# Designing a minibinder against a BFN domain-containing protein

The target is a BFN domain-containing protein from Thermoproteota.

Target sequence: MPPPRSSDVLLEARSVTAMVMPNPPHIPVIVLELEDGREFTLYNVPFEIVQALNRLEENSAPMQERRETVFDVLADLRSLIEELGRHLEQVVIDEIDYSTFLYTAKASFNLGGLYMIRRMVPSHAIFLARLFKKPIYVSKRLVDEQEMYERSSSEEGGEEDEDVEP

Starting binder: GSWYSSNGGYFYDTFEEVLEALADILEKKGDAGKEIAKALRDAASKKKSLSEVMSLLKSMMENSKDEKAKKMLFMVMKILVQN

Predicted complex (target, then binder):
Amino acid sequence: MPPPRSSDVLLEARSVTAMVMPNPPHIPVIVLELEDGREFTLYNVPFEIVQALNRLEENSAPMQERRETVFDVLADLRSLIEELGRHLEQVVIDEIDYSTFLYTAKASFNLGGLYMIRRMVPSHAIFLARLFKKPIYVSKRLVDEQEMYERSSSEEGGEEDEDVEP
Amino acid sequence: GSWYSSNGGYFYDTFEEVLEALADILEKKGDAGKEIAKALRDAASKKKSLSEVMSLLKSMMENSKDEKAKKMLFMVMKILVQN
Repeated sequence: MPPPRSSDVLLEARSVTAMVMPNPPHIPVIVLELEDGREFTLYNVPFEIVQALNRLEENSAPMQERRETVFDVLADLRSLIEELGRHLEQVVIDEIDYSTFLYTAKASFNLGGLYMIRRMVPSHAIFLARLFKKPIYVSKRLVDEQEMYERSSSEEGGEEDEDVEP
Repeated sequence: GSWYSSNGGYFYDTFEEVLEALADILEKKGDAGKEIAKALRDAASKKKSLSEVMSLLKSMMENSKDEKAKKMLFMVMKILVQN
């Protein structure tokens, strides 16, 4: 059976940027630049994933005296888990639970023609995809939704355009 | 909950400080934003948990007839939960 429905169009992320927002509220985010030129933002992601993603991308990170996280260990030991990476095909963010406002990402593994779908925390799935250099997709529906809410909520004391195109 | 900065530490020490920071932003977003800001500041003063704040915001969204307020509440809830 195909997916329950609404994941009919997927947009591939062209870039992944993990950072703490430079302006208030200064929360850690992952911004995905999508193939259609739009962005999709995951808010309030774990800071240790922001650090781990930046280390993977060879970005500067401040020296820390604290202990490593599992993400640091996986990155350093990538050669020992290389087989896991060969089975990972993609990560798709295509679901939000409106009772919790949590997104779910689906990591797809191809195990010799058998597919295994793992429902993951999106930031964790993105790390996995970046670690093994696999594509990340977001459903167009979720991108459209976020764009609609961000446009309306970001307008300065302004009136919303009544001619919002479906 | 934990909050972060690009300098290797948490930007906020407490959840209440996060709520106050969001309230400061929302107060500049017209009457709808001011109402939400008041609710967040009240929750911060009472040291409400994330779960309690989310329940409050969902109730506000369910009871609101103002589409702009609903959109702001949606975005605030997305910002508060960890992904």

All structures and binding effects here are computed predictions, not measurements.

## Step 1

Problem: True or false: the binder with Tyr4Val, Lys29Glu and Met75Ser is predicted to bind less tightly than the starting design.

Solution: True, far less tightly. Met75, in the binder's fourth helix, lay against target Tyr43, Tyr149 and Glu150, whereas serine only grazes Ser153. Two binder loop positions also let go: 4 of target Pro28, and 29 of its faint contacts. The pose shifts, plausibly because the smaller side chains bury less surface.

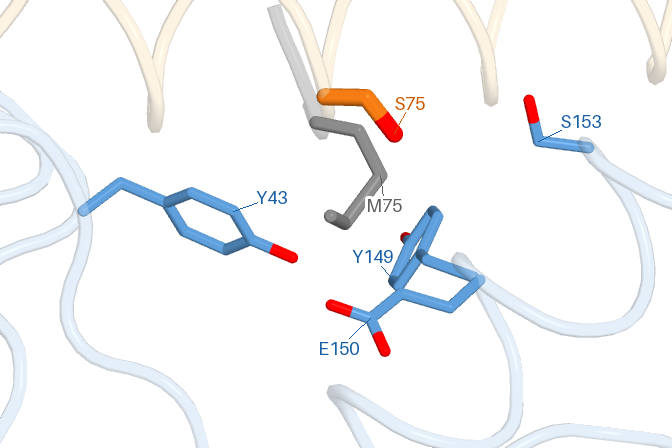
Met75Ser near target Tyr43, Tyr149 and Glu150, with the old side chain gray, the new one orange and target residues blue. These views use one predicted model apiece and draw its polar contacts as dashes; a bond that most other predictions lack is treated as absent in the text.

## Step 2

Problem: Could Gly9Ser, Lys58Glu and Lys78His cost the binder some of its predicted grip?

Solution: Yes, the modelled grip loosens. Glu58, in the third helix, loses lysine's hold on target Phe101 and its hydrogen bond to the Ser99 backbone. His78 touches target Phe101 and Tyr103 but gives up the hydrogen bond to Tyr103. Either may matter, so the starting design remains the running best.

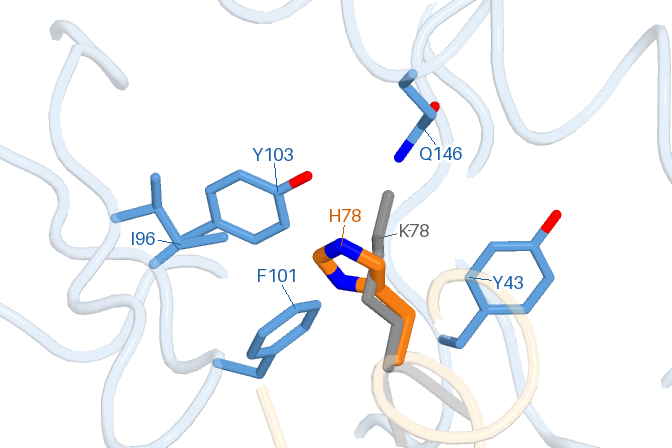
Lys78His with target Phe101 and Tyr103.

## Step 3

Problem: What's the likely effect of Tyr4Ile, Lys78Phe and Gln82Leu?

Solution: Likely a large loss in binding. Tyr4 rested on target Pro28, Lys78 hydrogen-bonded to Tyr103, and Gln82 met Asn44 and Pro46. All become purely hydrophobic, but the variant cannot be placed reliably, so the cause stays open.

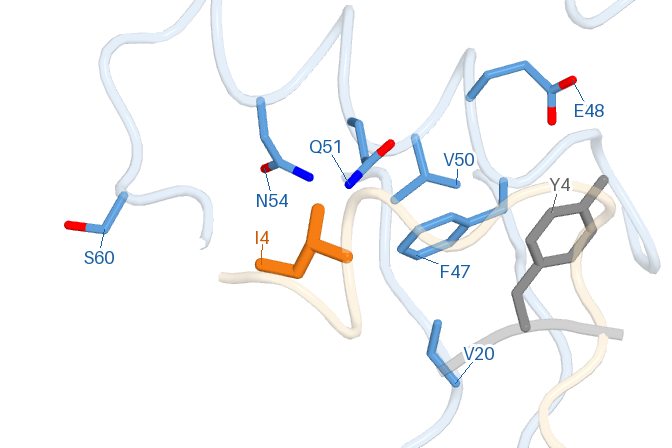
Tyr4Ile overlaid on the earlier pose, with target Val20, Phe47 and Glu48.

## Step 4

Problem: Classify the predicted effect of Ile25Val and Asn83Gln on affinity: enhancing, neutral or detrimental?

Solution: Enhancing, in the model. At the binder's C-terminus, Gln83 keeps asparagine's hydrogen bonds to target Asn44, Tyr103 and Ser123. It adds one to the Phe101 backbone and nestles against Leu102 and Tyr103. Val25, in the first helix, keeps target Pro24 but loses Pro25. Glutamine's longer reach is the likelier explanation, though untested alone. Both mutations enter the running best.

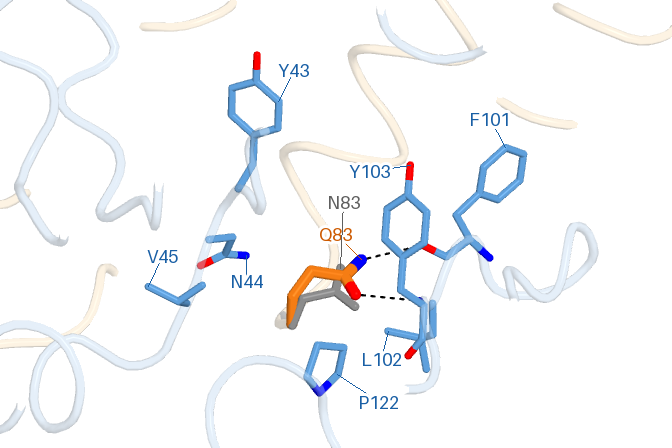
Asn83Gln among target Asn44, Phe101, Leu102 and Tyr103.

## Step 5

Problem: True or false: with Lys29Thr and Leu80His, the binder is no longer expected to bind as well as the running best.

Solution: True, predicted binding is far weaker. Thr29 retains just a glancing contact with target Ser153, and His80 keeps the backbone hydrogen bond to Asn44. Elsewhere, the binder's first helix releases target Pro24 and Pro25. Perhaps Leu80 supports the binder's own fold, since the local changes explain little.

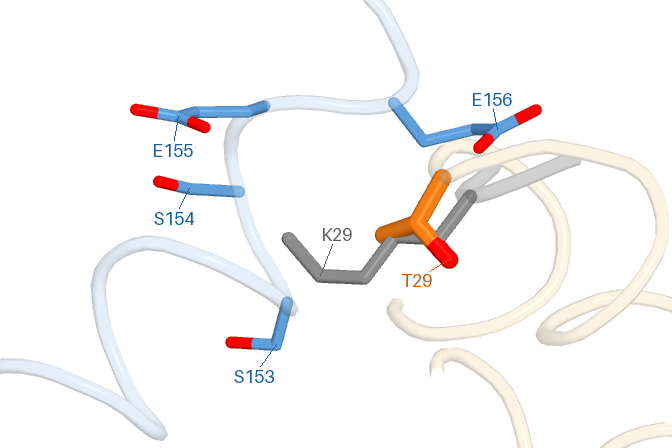
Lys29Thr beside target Ser153 through Glu156.

## Step 6

Problem: True or false: the Lys28Arg, Met54Leu and Met61Glu variant is predicted to bind less tightly than the running best.

Solution: True, it binds less tightly in the model. Both third-helix methionines skimmed target Phe101, and their replacements do not. Arg28 only brushes target Glu155. Such marginal contacts do not clearly account for the loss.

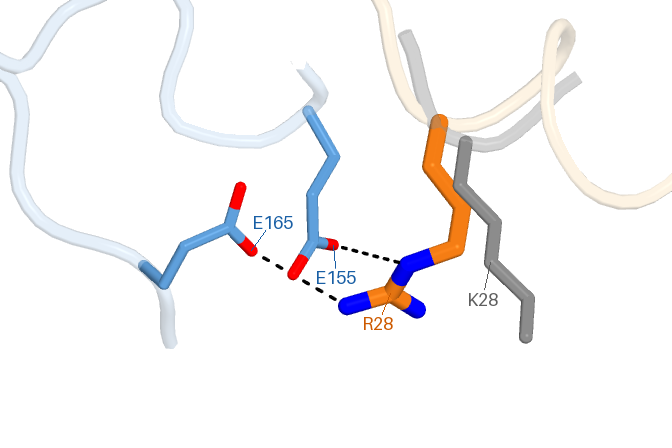
Lys28Arg with target Glu155 and Glu165.

## Step 7

Problem: Could Trp3Tyr and Gln82Glu cost the binder some of its predicted grip?

Solution: No, the computed grip stays about the same. Near the binder's N-terminus, tyrosine meets target Asn44 more lightly than tryptophan did. Glu82 sits against target Pro46 as glutamine did, suggesting that a charge is tolerated there. Neither is kept.

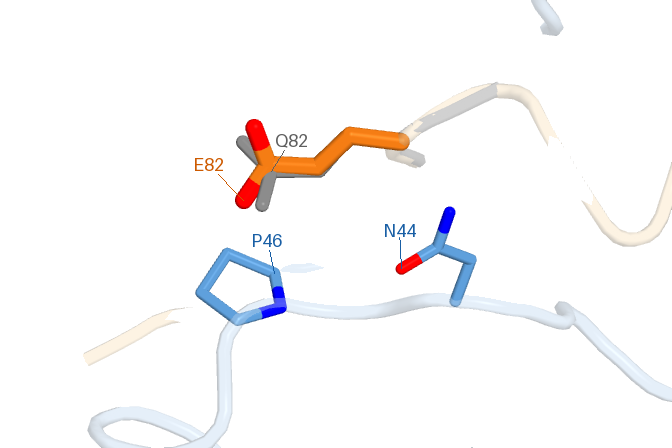
Gln82Glu beside target Asn44 and Pro46.

## Step 8

Problem: What's the likely effect of Asn7Gln and Lys28Val?

Solution: Likely no real change. Neither binder position had a lasting target contact, and afterward Val28 merely grazes target Glu156. Both seem peripheral, and the running best stands.

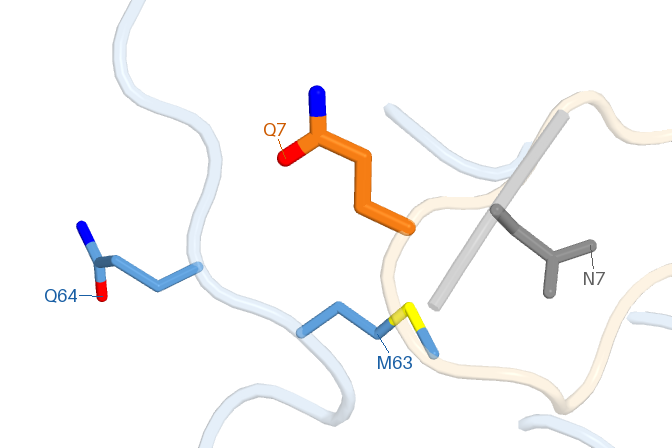
Asn7Gln with target Met63 and Gln64.

## Step 9

Problem: Classify the predicted effect of Met54Tyr, Phe74Met and Gln83Glu: enhancing, neutral or detrimental?

Solution: Strongly detrimental, by prediction. Glu83 moves toward target Val45, Val121 and Pro122, abandoning the Phe101 and Tyr103 backbone. This fits the chemistry: unlike an amide, a carboxylate cannot donate hydrogen bonds to backbone carbonyls. Met74 also loses phenylalanine's contact with target Tyr98, so the blame may be shared. Tyr54's new hydrogen bond to the target's Ser99 backbone does not compensate.

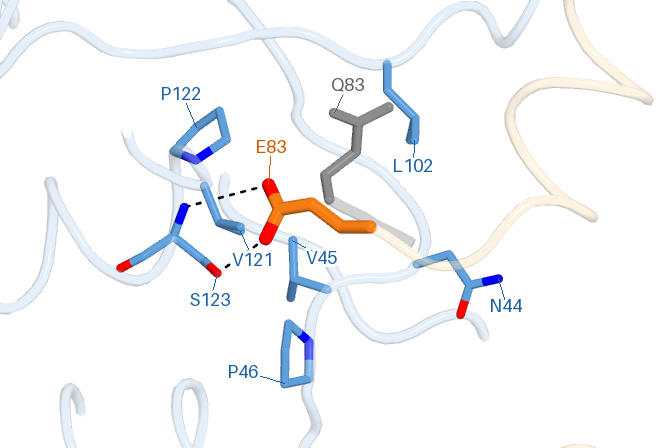
Gln83Glu among target Asn44, Val45, Pro122 and Ser123.

## Step 10

Problem: True or false: with Ser2Trp and Lys78His, the binder is no longer expected to bind as well as the running best.

Solution: False; predicted binding is about as good. Trp2, like serine, finds no lasting partner. His78 stays against target Phe101 and Tyr103 without lysine's hydrogen bond. That bond therefore looks dispensable, which casts suspicion on the other mutations in step 2. Neither change is kept.

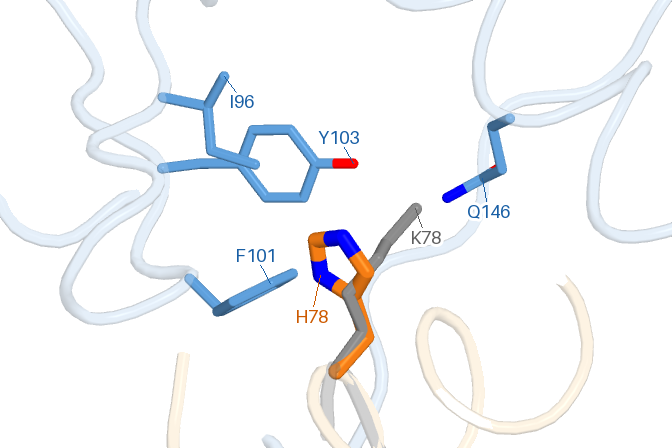
Lys78His with target Ile96, Phe101 and Tyr103.

## Step 11

Problem: True or false: the Phe11Thr, Met75Phe and Leu80Gln variant is predicted to bind less tightly than the running best.

Solution: True, modelled binding weakens. Loop residue 11 trades target Val20 for His26. Phe75 keeps target Tyr43 and Glu150 but loses Tyr149, so a rigid ring may fit less well than flexible methionine. Gln80 preserves the backbone bond to target Asn44, although, as in step 5, a polar replacement for leucine could unsettle the helix.

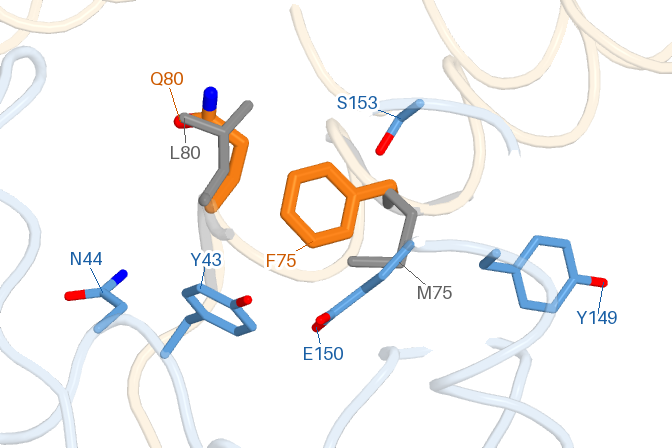
Met75Phe and Leu80Gln with target Tyr43, Asn44, Tyr149 and Glu150.

## Step 12

Problem: Could Lys71Ala, Met77Arg and Gln82Glu cost the binder some of its predicted grip?

Solution: No, the predicted grip tightens. Ala71 gives up lysine's hydrogen bond to target Ser152, yet touches Ser153 as well as Tyr149 and Ser152. A small side chain may let the binder's fourth helix settle against this target helix. Arg77 and Glu82 keep their predecessors' contacts with target Phe101 and Pro46, respectively. No single mutation can take the credit, and all three join the running best.

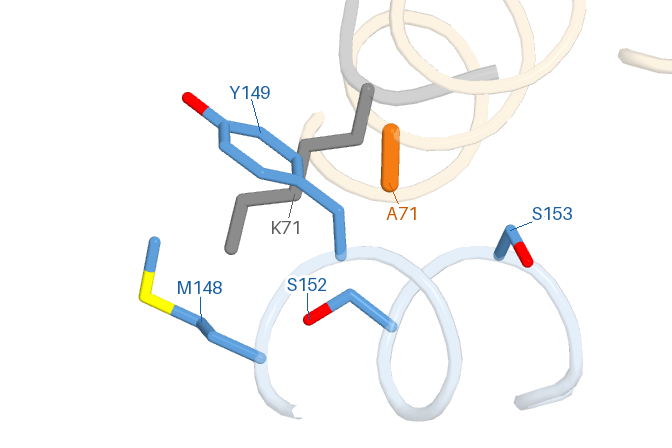
Lys71Ala facing target Tyr149, Ser152 and Ser153.

## Step 13

Problem: What's the likely effect of Tyr10Glu and Val81Met?

Solution: Likely a loss in binding. Binder loop residue Tyr10 leaned on target Phe47, which glutamate does not engage. Val81 touched target Phe101 and Leu102, while methionine keeps only Leu102. Losing these aromatic partners probably outweighs the contacts gained elsewhere.

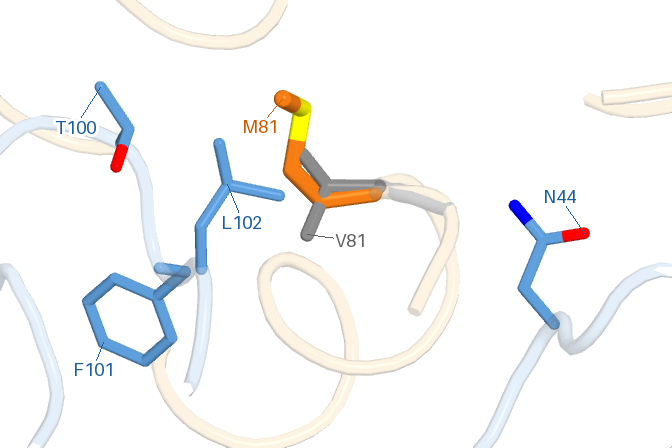
Val81Met beside target Phe101 and Leu102.

## Step 14

Problem: Classify the predicted effect of Lys68Met and Gln83Leu: enhancing, neutral or detrimental?

Solution: Strongly detrimental in the prediction, with no trustworthy binding mode to inspect. Lys68 hydrogen-bonded to the backbone of target Glu155, and Gln83 to that of Phe101 and Tyr103. Neither hydrophobic replacement can supply such side-chain bonds, a plausible cause.

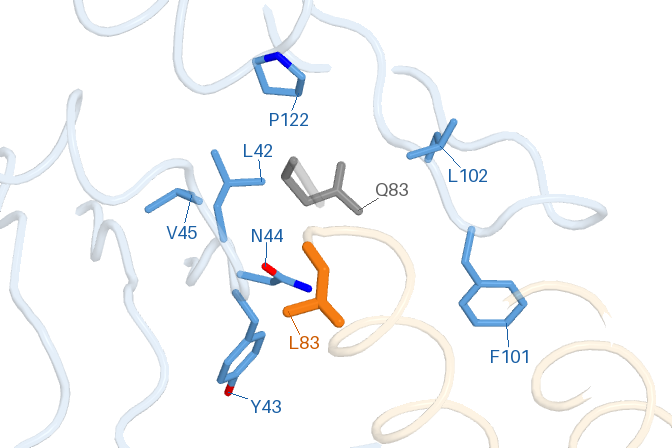
Gln83Leu overlaid on the earlier pose, with target Leu42, Asn44, Phe101 and Leu102.

## Step 15

Problem: True or false: with Tyr12Met, Ala71Thr and Ile79Trp, the binder is no longer expected to bind as well as the running best.

Solution: True, predicted binding is far weaker and the placement is uncertain. Tyr12 hydrogen-bonded to the target's Pro25 backbone, Ala71 lay against Tyr149, and Ile79 fitted against Ile27 and Tyr43. The lost hydroxyl or crowding by tryptophan could be responsible.

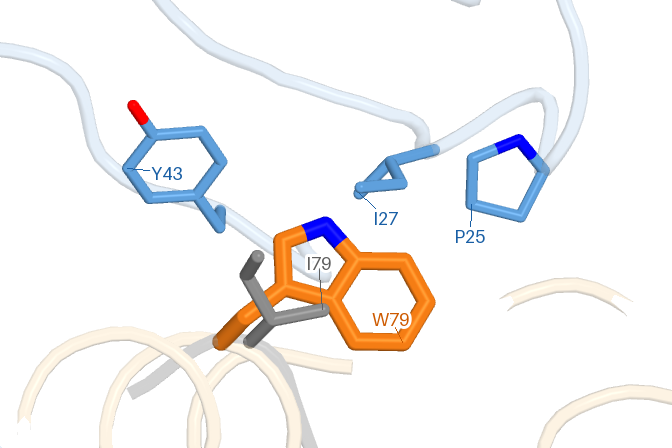
Ile79Trp overlaid on the earlier pose, with target Pro25, Ile27 and Tyr43.

## What this target wants from a binder

The overall best design comes from step 12 and carries Ile25Val, Lys71Ala, Met77Arg, Gln82Glu and Asn83Gln. It is predicted to bind far better than the start, with a confidently modelled interface.

Final binder: GSWYSSNGGYFYDTFEEVLEALADVLEKKGDAGKEIAKALRDAASKKKSLSEVMSLLKSMMENSKDEKAKAMLFMVRKILVEQ

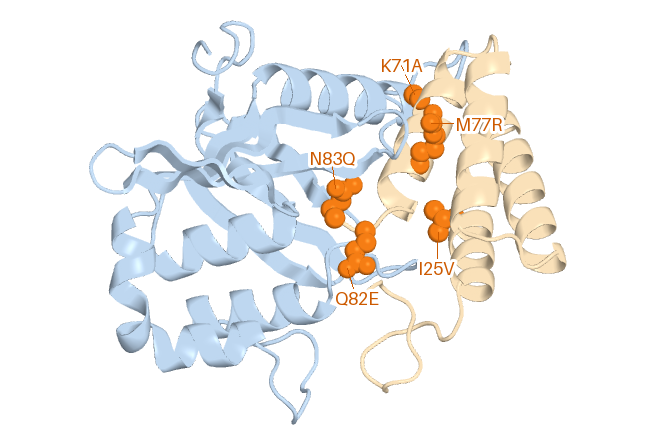
The final complex, with the target pale blue, the binder pale orange and side chains that differ from the start as orange spheres.

The predictions favor an interface carried by the binder's fourth helix and tail. Position 83 suits an amide, preferably glutamine, that reaches the target's Phe101 and Tyr103 backbone. Phe74, Met75, Ile79 and Val81 provide hydrophobic cover for target Tyr43, Phe101, Leu102 and Tyr149. Alanine suits position 71, arginine fits at 77, and glutamate is tolerated at 82. Position 78 accepts lysine or histidine against target Tyr103.

The models also favor aromatic residues in the binder's N-terminal loop, with Tyr10 on target Phe47, Phe11 on Val20 and Tyr12 on Pro25. They argue against acidic or hydrophobic residues at 83, serine or phenylalanine at 75, polar residues at 80 and extra bulk at 79 or 81, though each was tested only alongside other mutations.